# Nanobody design against a MarR family transcriptional regulator

The target was a MarR family transcriptional regulator from Oxalobacteraceae.

Target sequence: MASPKKSVKTVSVEATTLYMLAAAHHGVRTQIEAALKQFDLTPIQYTVLSVIEHKPGLSSAALARRFYVSPQNMGQLLTLLEQRGLLTRAENPENRRLLIVNLTEEGRSIQALGAIQMQAVERAALKNVPADSIDAFRDTLSIVVNTLRS

Starting nanobody, numbered sequentially rather than by an antibody scheme: QVQLVESGGGSVQAGGSLRLSCVASGDISRNYILGWFRQAPGKEREGVAALLVRLGKTYYADSVKGRFTVSLDNAKNTVYLQMNSLKPEDTALYYCAALDVSEPTASNGDDFLYWGQGTQVTVSA

Computed backbone of the complex, before any changes:
């Protein structure tokens, strides 16, 4: 009986690529959570603020689709951020049934400070990666992400 | 354009206090974040404290929270860093910095645009 070219049924002591991605994600998420604690934000809350700043004019419905959450869950998240004074919602002048989400001055300031923290986390995570390897690494990750998203 | 000049650094024993000053000249608009950074020998520069000028809100790195206080004197256009309960690990060159949140690049996490020359703080055991 010839063995498979790759023994997928045996436990390997070597990490699979999927395990390595999960371990990297866990490590980065832990550092991001620590960095955002001073702002009392979760990673998803910060990411929502960042998207609103970089893509002005998004509705709450568009945000829900972008984050793969229900409109109700996104609405609850936006309500919490609005109650903290970080964003506002207003009618779209071209479609009064849609609410457009914008950051307040404090929201933009926290997003800017958070972006500096995210750059610091990225630099720390990549500090031992050769500089000339970073672009290829990002390209490869993008292919994987796009494959899984479609 | 903003120009920043720090002062108040020096040597102190552990447990002591220092107050750093950063005088800003030029037009500090309501959209500025004023920050304190530090860099110890052989380490990367790290954020210590930030002040949102218009709102008066402050944020601190965990390593200094409860010990350091940032404040602004609008009349003197001066931001302060009060450093209490100093530890040898606080030894570093301290910088004042300014970020205009209205600039398009602020949201991308680009560094602060304006920096002072730095003032040395040395904490002996």
């Amino acid at each position: 009986m010839a063995s498979p070219k790759k023994s997928v049924k045996t436990v390997s002591v070597e990490a699979t690529t999927l395990y390595m991605l999960a371990a990297a994600h866990h490590g980065v998420r832990t550092q991001i959570e620590a960095a955002l604690k001073q702002f009392d934000l979760t990673p998803i809350q910060y990411t929502v603020l960042s998207v609103i700043e970089h893509k002005p004019g998004l509705s709450s419905a568009a945000l829900a689709r972008r984050f793969y959450v229900s409109p109700q869950n996104m609405g609850q998240l936006l309500t919490l951020l609005e109650q903290r004074g970080l964003l506002t919602r207003a009618e779209n002048p071209e479609n009064r049934r849609l609410l457009i989400v914008n950051l307040t001055e404090e929201g933009r300031s926290i997003q800017a400070l958070g972006a500096i923290q995210m750059q610091a986390v990225e630099r720390a995570a990549l500090k031992n990666v050769p500089a000339d390897s970073i672009d290829a690494f990002r390209d490869t990750l993008s292919i994987v992400v796009n494959t899984l998203r479609s | 354009q903003v120009q920043l000049v720090e002062s108040g650094g020096g040597s102190v024993q552990a447990g002591g206090s220092l107050r750093l000053s950063c005088v800003a000249s030029g037009d500090i608009s309501r959209n500025y974040i004023l920050g304190w950074f530090r860099q110890a020998p052989g380490k990367e520069r790290e954020g210590v404290a930030a002040l949102l000028v218009r709102l008066g809100k402050t944020y601190y790195a965990d390593s200094v929270k409860g010990r350091f206080t940032v404040s602004l004197d609008n009349a003197k256009n001066t931001v302060y860093l009060q450093m209490n309960s100093l530890k040898p690990e606080d030894t570093a060159l301290y910088y004042c910095a300014a970020l205009d949140v209205s600039e398009p690049t602020a949201s991308n996490g680009d560094d602060f645009l304006y920096w002072g020359q730095g003032t040395q703080v040395t904490v002996s055991a």

All structures and binding outcomes here were computed, and none was measured.

## Step 1

The starting design, as the first template, received Arg54→Lys, Lys57→Leu and Tyr59→Ser in CDR2. Arg54 and Lys57 had formed salt bridges with target Glu105 and Glu106, respectively. Tyr59 had rested on target Phe39 and Ile110 and hydrogen-bonded to Glu106.

Grafting these edits onto the template was predicted to loosen its grip greatly. The variant could not be placed reliably on the target. Losing a charge pair and an aromatic ring together was a plausible cause.

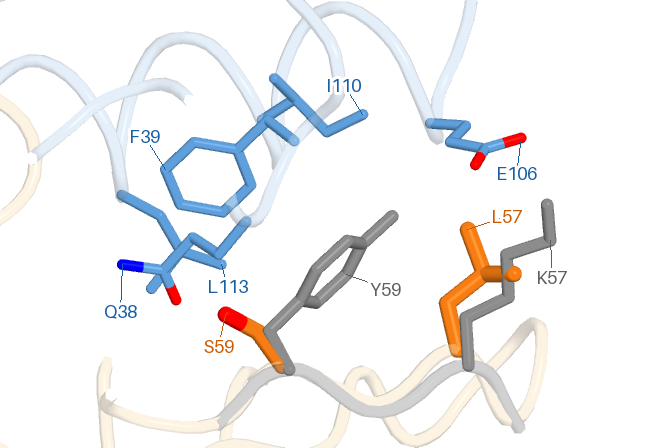
Tyr59→Ser and Lys57→Leu laid onto the template's pose near target Phe39, Glu106 and Ile110, with old side chains gray, new ones orange and target residues blue. In every panel, a dashed line is a polar contact in that particular model; the description keeps to bonds found in a majority of the models.

## Step 2

Tyr59→Asn was combined with Ser107→Ile and Asp110→Leu in CDR3. Tyr59 had covered target Phe39 and Ile110, while Asp110 had grazed target Ile116. Ser107 had touched target Glu53 and hydrogen-bonded to His54 and Gln111.

This variant was predicted to bind far worse, and no dependable pose emerged. Asparagine probably could not replace the ring's packing, and isoleucine lacked serine's hydrogen-bonding hydroxyl.

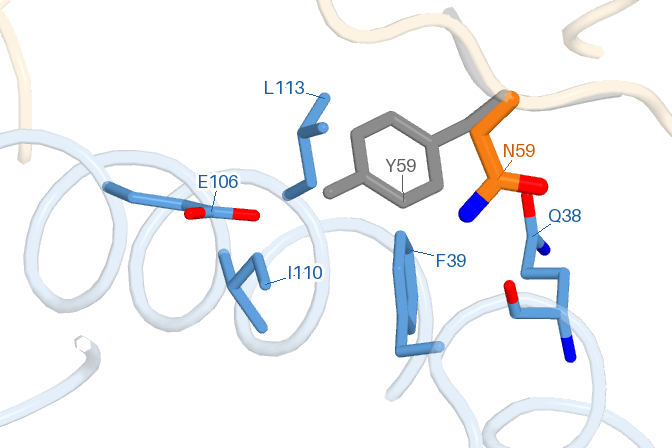
Tyr59→Asn laid onto the template's pose beside target Phe39, Glu106 and Ile110.

## Step 3

The edits were Asn31→Ile in CDR1, Tyr59→Phe and Asp110→Tyr. Asn31 and Asp110 had only brushed target Glu105 and Ile116, respectively, whereas Tyr59 had hydrogen-bonded to target Glu106.

In this variant, the modelled interaction was greatly weakened, and its geometry was uncertain. Phenylalanine kept the ring, so the cost may have come from the missing hydroxyl or from either change at the rim.

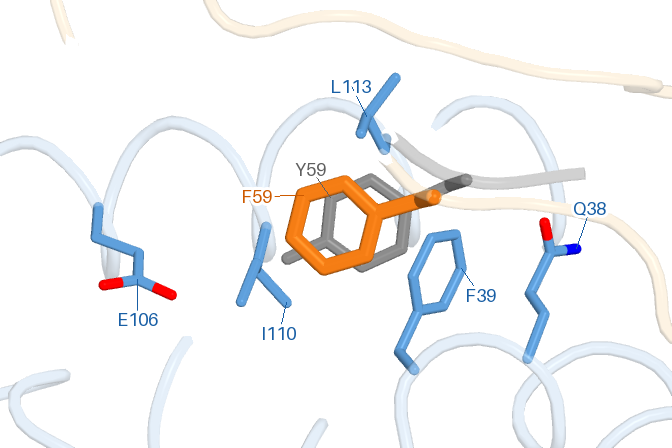
Tyr59→Phe with target Phe39, Glu106 and Ile110.

## Step 4

Leu55→Phe in CDR2 was paired with Val101→Ile in CDR3. Leu55 had leaned on target Glu106, and Val101 had made a backbone hydrogen bond to target Arg108.

With these edits made, the template was expected to remain the better binder. No trustworthy pose was found. Both side chains grew, so crowding at either was possible, but their effects could not be separated.

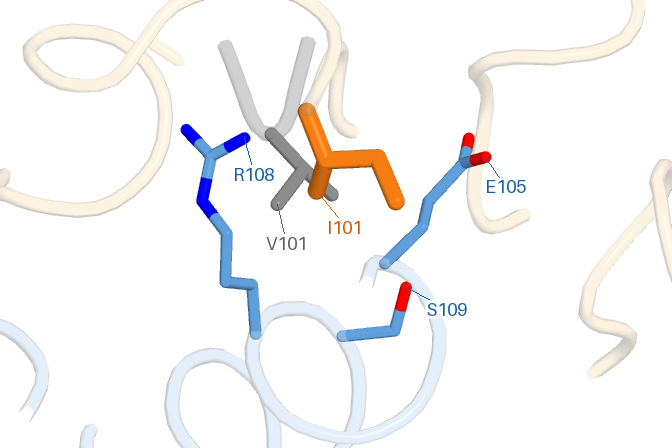
Val101→Ile with target Glu105, Arg108 and Ser109.

## Step 5

This step introduced Ile33→Phe in CDR1, Arg54→Tyr and Leu55→Ile. Ile33 had sat against target Ser109 and Leu113, Arg54 had paired with target Glu105, and Leu55 had touched target Glu106.

The computed binding outlook was strongly negative, with no settled placement. A ring at position 33 may have been too bulky against the target helix, and tyrosine removed a positive charge facing two glutamates.

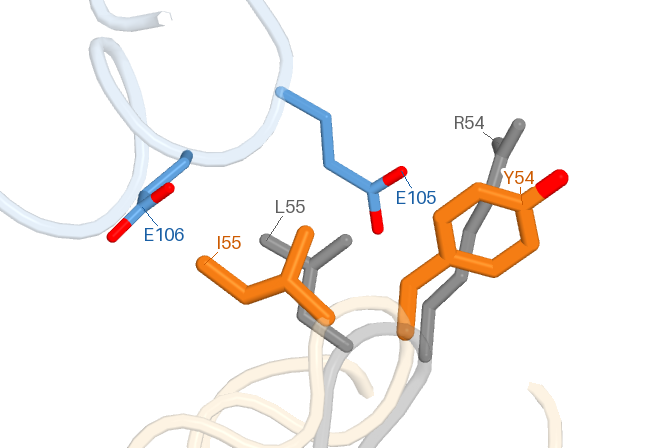
Arg54→Tyr and Leu55→Ile laid onto the template's pose near target Glu105 and Glu106.

## Step 6

Ile33→Val, Leu52→Phe and Ser107→Tyr changed all three loops. Ile33 and Leu52 had shared target Ser109, with Ile33 also reaching target Leu113. Ser107 had hydrogen-bonded to target His54 and Gln111.

Adding these edits to the template sharply loosened its predicted grip. The complex was too uncertain to interpret, though valine could have left a gap and either new ring could have crowded the surface.

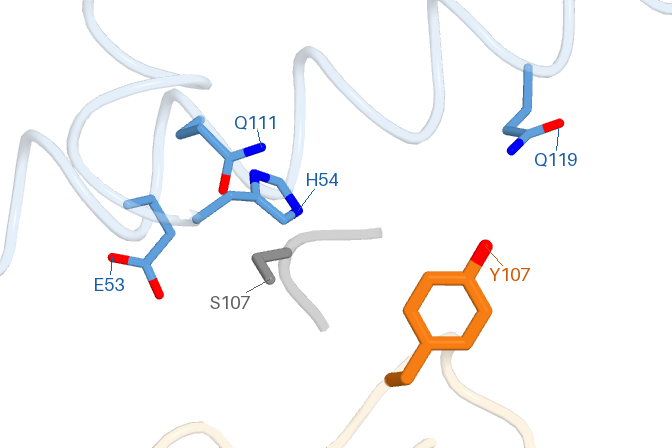
Ser107→Tyr laid onto the template's pose near target Glu53, His54 and Gln111.

## Step 7

Tyr59→Glu came with Ser102→Gln in CDR3. Tyr59 had contacted target Phe39, Ile110 and Glu106, while Ser102 had no consistent partner.

The variant was expected to bind much worse, and it lacked a reliable pose. Glutamate would have put a negative charge on a hydrophobic patch beside target Glu106, making it the likelier cause.

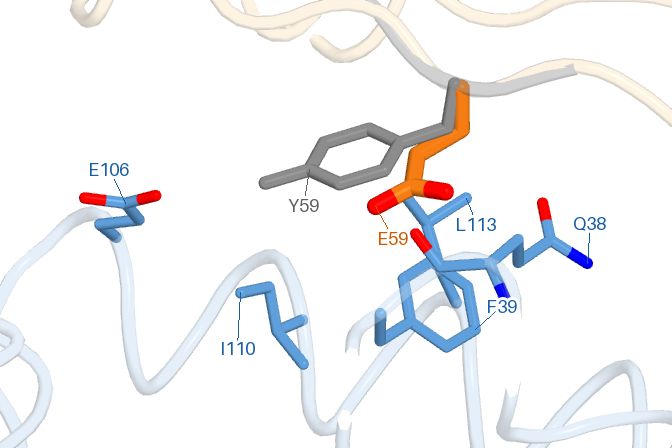
Tyr59→Glu laid onto the template's pose beside target Phe39, Glu106 and Ile110.

## Step 8

The edits were Asn31→Asp, Leu52→Ile and Gly109→Asn. Asn31 had grazed target Glu105, and Leu52 had rested on target Ser109. Gly109, in CDR3, had skimmed target Ala115, Ile116 and Gln119.

In this variant, the predicted interaction was weakened, and no clear binding mode appeared. Repulsion between Asp31 and target Glu105, or the loss of glycine's backbone freedom, may have contributed.

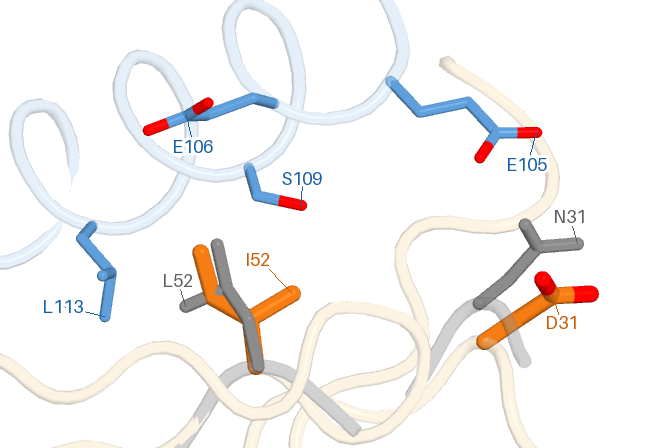
Leu52→Ile and Asn31→Asp with target Glu105, Ser109 and Leu113.

## Step 9

Ile33→Glu and Leu55→Pro replaced two aliphatic side chains. Ile33 had contacted target Ser109 and Leu113, and Leu55 had met target Glu106.

With these edits made, the template was predicted to be the better binder by far. The variant's placement was unresolved. Burying a carboxylate against target Leu113 was probably costly, and proline may have distorted CDR2.

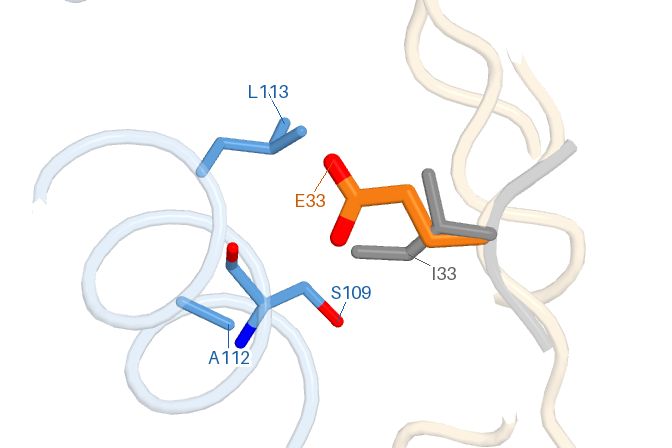
Ile33→Glu laid onto the template's pose near target Ser109, Ala112 and Leu113.

## Step 10

Arg30→Lys and Ile33→Leu in CDR1 accompanied Tyr59→Glu. Arg30 had brushed target Glu105, Ile33 had met target Ser109 and Leu113, and Tyr59 had covered target Phe39 and Ile110.

The predicted binding outlook was very poor, without a credible pose. The CDR1 edits were conservative, so suspicion fell on Glu59, as in step 7, although it was not tested alone.

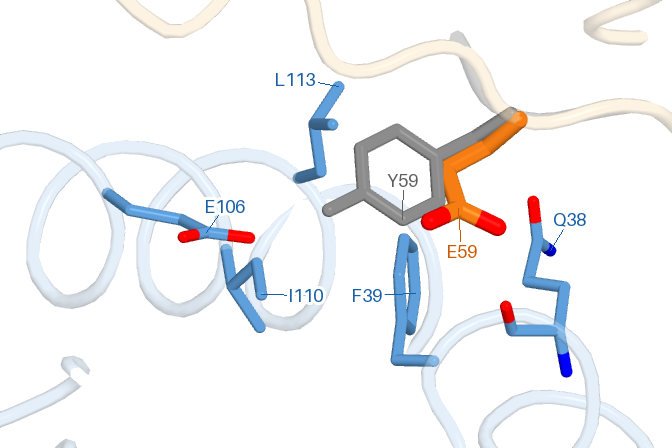
Tyr59→Glu laid onto the template's pose among target Gln38, Phe39, Ile110 and Leu113.

## Step 11

Leu55→Phe was paired with Thr105→Arg in CDR3. Leu55 had lain against target Glu106, whereas Thr105 had made no lasting contact.

Grafting the pair onto the template improved its predicted grip, and this variant became the template. Phe55 spanned target Glu105 and Glu106. Arg105 formed a salt bridge with target Glu53, hydrogen-bonded to target Gln111 and touched target Ala112, despite lying near the like-charged target Arg108.

These gains apparently outweighed the loss of Tyr59's hydrogen bond to target Glu106, along with Ser107's packing against target Glu53 and its backbone bond to target His54. Phe55 had also appeared in step 4, so the accompanying edit evidently mattered.

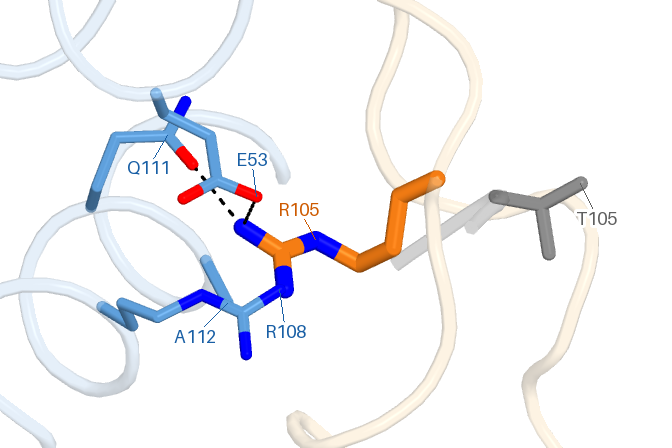
Thr105→Arg with target Glu53, Arg108, Gln111 and Ala112.

## Step 12

The new template received Leu52→Ile, Asp110→Pro and Asp111→Gln. Leu52 had contacted target Ser109, Asp110 had rested on target Gln119, and Asp111 had no regular partner.

The variant was predicted to bind far better, and all three edits were carried forward. Ile52 reached target Leu113 as well as Ser109. Pro110 settled against target Ala112 and Ala115 and made a backbone hydrogen bond to target Gln119, while binder Gln111 grazed target Ile116. Binder Tyr59, Leu99 and Val101 gained packing against target Gln38, Ile116 and Arg108, respectively, though Arg105 left target Ala112.

Proline may have stiffened CDR3 and suited the small nonpolar alanines better than aspartate, but no single edit could be credited.

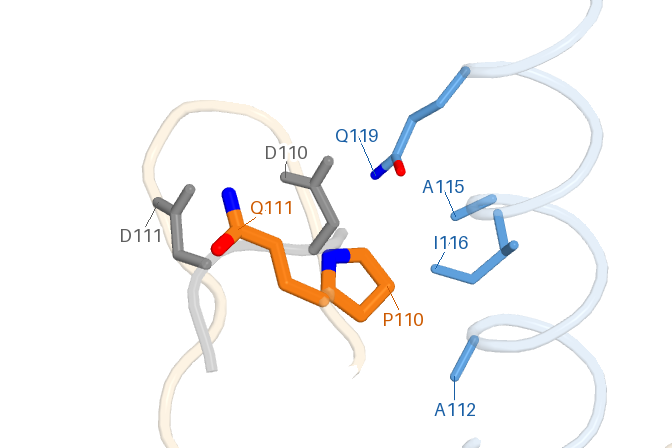
Asp110→Pro and Asp111→Gln with target Ala112, Ala115, Ile116 and Gln119.

## Step 13

Val101→Ile and Gly109→Ile both enlarged CDR3 residues. Val101 had lain against target Arg108 and Ser109, with a backbone bond to the former, and Gly109 had skimmed target Gln119.

In this variant, the computed interaction was weakened. Ile101 kept valine's contacts and Ile109 pressed against target Gln119, but Asn108 lost its backbone bond to that glutamine. Framework Glu44 also lost its salt bridge with target Arg123. The added bulk may have shifted the binder.

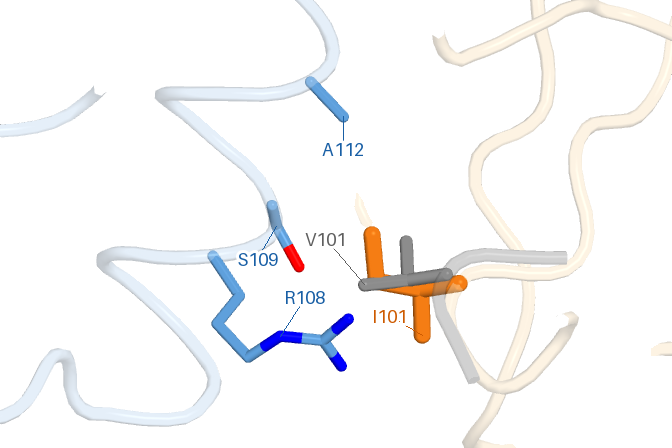
Val101→Ile with target Arg108, Ser109 and Ala112.

## Step 14

CDR3 received Leu99→Met, Ser102→Lys and Gly109→Ile. Leu99 had contacted target Ile116, while Ser102 and Gly109 had lightly touched target Arg108 and Gln119, respectively.

With these edits made, the template was expected to stay the stronger binder. Met99 met target Ala112 instead, and the other new side chains made only glancing contact. Arg105 lost its hydrogen bonds to target Gln111 and the Arg108 backbone. The Glu44 salt bridge disappeared in both Ile109 variants, suggesting that bulk there was disruptive.

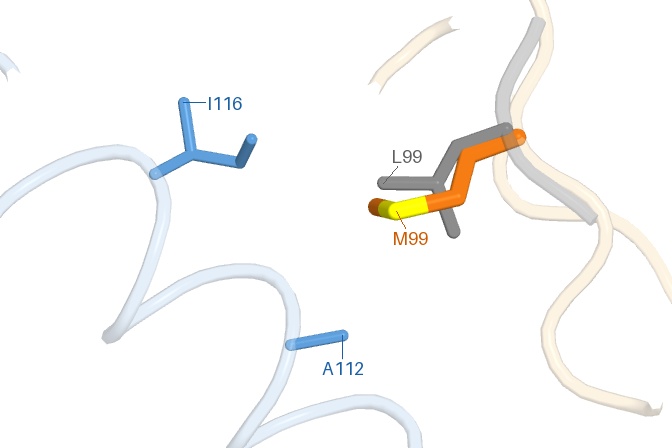
Leu99→Met with target Ala112 and Ile116.

## Step 15

Asn31→Asp in CDR1 and Ala106→Glu in CDR3 changed two residues without steady target contacts in the template.

The modelled binding outlook was negative. Asp31 sat close to target Glu105, and binder Glu106 only brushed target His54. Leu99 moved from target Ile116 to Ala112, and Val101 lost its packing, although Arg105 gained contacts with target His54 and Ala112. Charge repulsion at position 31 was a plausible contributor, consistent with step 8.

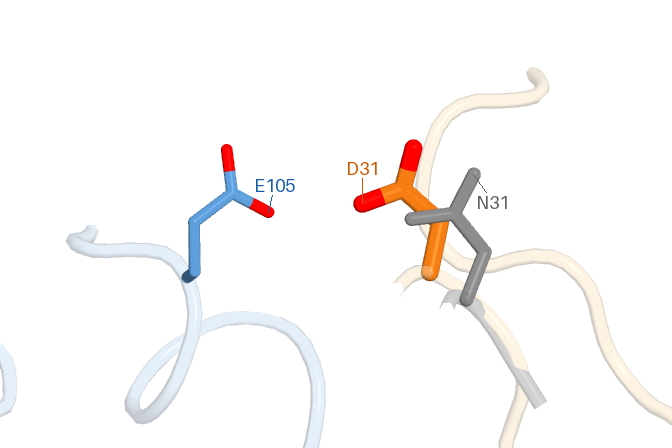
Asn31→Asp with target Glu105.

## Step 16

The edits were Ile52→His, Asn108→Leu and Phe112→Glu. Ile52 had touched target Ser109 and Leu113. In CDR3, Asn108 had made a backbone bond to target Gln119, and Phe112 had rested on target Ile116.

Grafting these onto the template greatly loosened its predicted grip. The binder adopted a different pose, with Leu108 on target Met118 and neither His52 nor Glu112 holding a contact. Making two hydrophobic contact residues polar probably undermined the original arrangement.

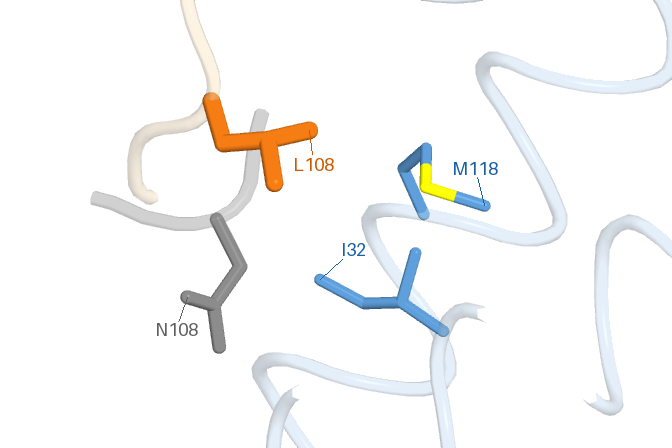
Asn108→Leu near target Ile32 and Met118, with the template laid onto the new pose.

## Step 17

Tyr59→Asn was combined with Gly109→Asp. Tyr59 had nestled among target Gln38, Phe39, Ile110 and Leu113, while Gly109 had grazed target Gln119.

The variant was predicted to bind far worse and could not be positioned with confidence. Asparagine was probably too small and polar for that patch, and replacing the glycine may have added to the cost.

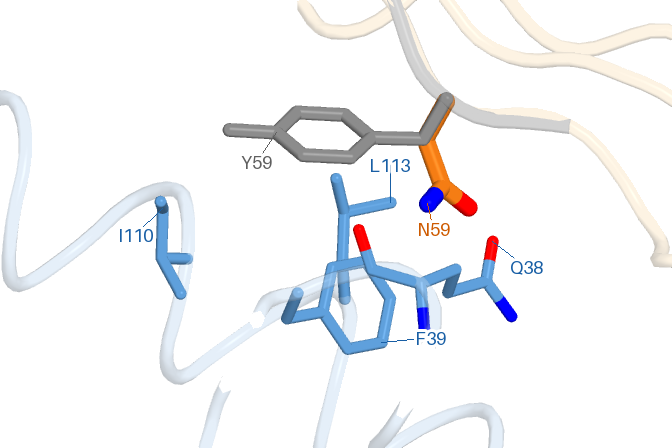
Tyr59→Asn laid onto the template's pose among target Gln38, Phe39, Ile110 and Leu113.

## Step 18

This step introduced Arg54→Ser, Asn108→Asp and Phe112→Tyr. Arg54 had leaned on target Glu105, Asn108 had made a backbone bond to target Gln119, and Phe112 had covered target Ile116.

In this variant, the predicted interaction was weakened. Asp108 kept the backbone bond, hydrogen-bonded to target His54 and Gln111, and touched target Ala115. However, Ser54 scarcely reached target Glu105, and Tyr112 left target Ile116, which binder Phe37 now touched. The Glu44 salt bridge and some Tyr59 and Val101 packing also disappeared. The new contacts apparently did not repay these losses.

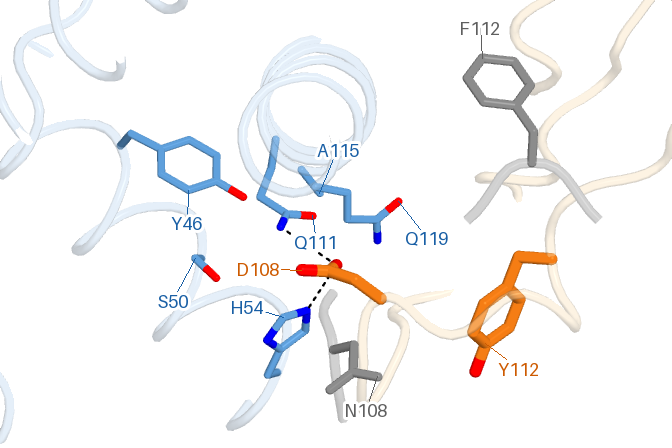
Asn108→Asp and Phe112→Tyr with target His54, Gln111, Ala115 and Gln119, and the template laid onto the new pose.

## The final design and what the target wants

The best design came from step 12 and was predicted to bind far better than the start. It carried Leu52→Ile, Leu55→Phe, Thr105→Arg, Asp110→Pro and Asp111→Gln.

Final sequence: QVQLVESGGGSVQAGGSLRLSCVASGDISRNYILGWFRQAPGKEREGVAALIVRFGKTYYADSVKGRFTVSLDNAKNTVYLQMNSLKPEDTALYYCAALDVSEPRASNGPQFLYWGQGTQVTVSA

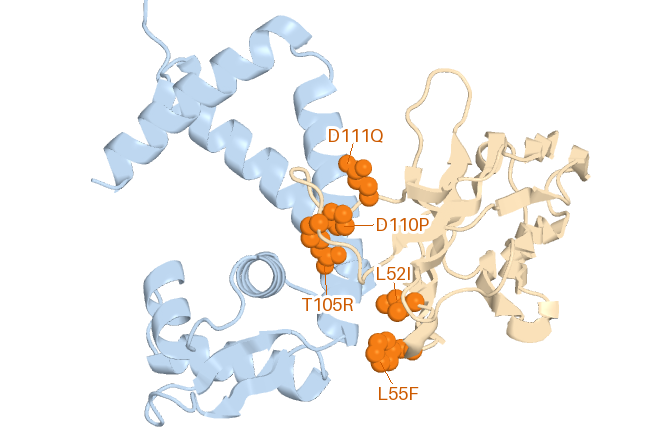
The whole final complex, with the target pale blue, the binder pale orange and side chains that differ from the start as orange spheres.

The predictions favored hydrophobic coverage of the target helix running from Ser109 to Ile116. Binder Ile33, Ala50 and Ile52 supplied aliphatic packing around target Leu113, Leu99 and Phe112 covered target Ile116, and Pro110 fitted against target Ala112 and Ala115. Tyrosine was favored at binder position 59, over target Phe39 and Ile110. Every variant replacing it fared far worse, though each carried other edits.

Around that core, the predictions favored complementary charges: binder Arg54 and Lys57 by target Glu105 and Glu106, with Phe55 alongside, binder Arg105 by target Glu53, and binder Glu44 by target Arg123. They disfavored variants with an acid at binder position 31, polar replacements in the hydrophobic core, isoleucine at 101 or a side chain in place of Gly109. These preferences were inferred from combinations, and context mattered, since Phe55 and Ile52 each appeared in both a predicted loss and a predicted gain.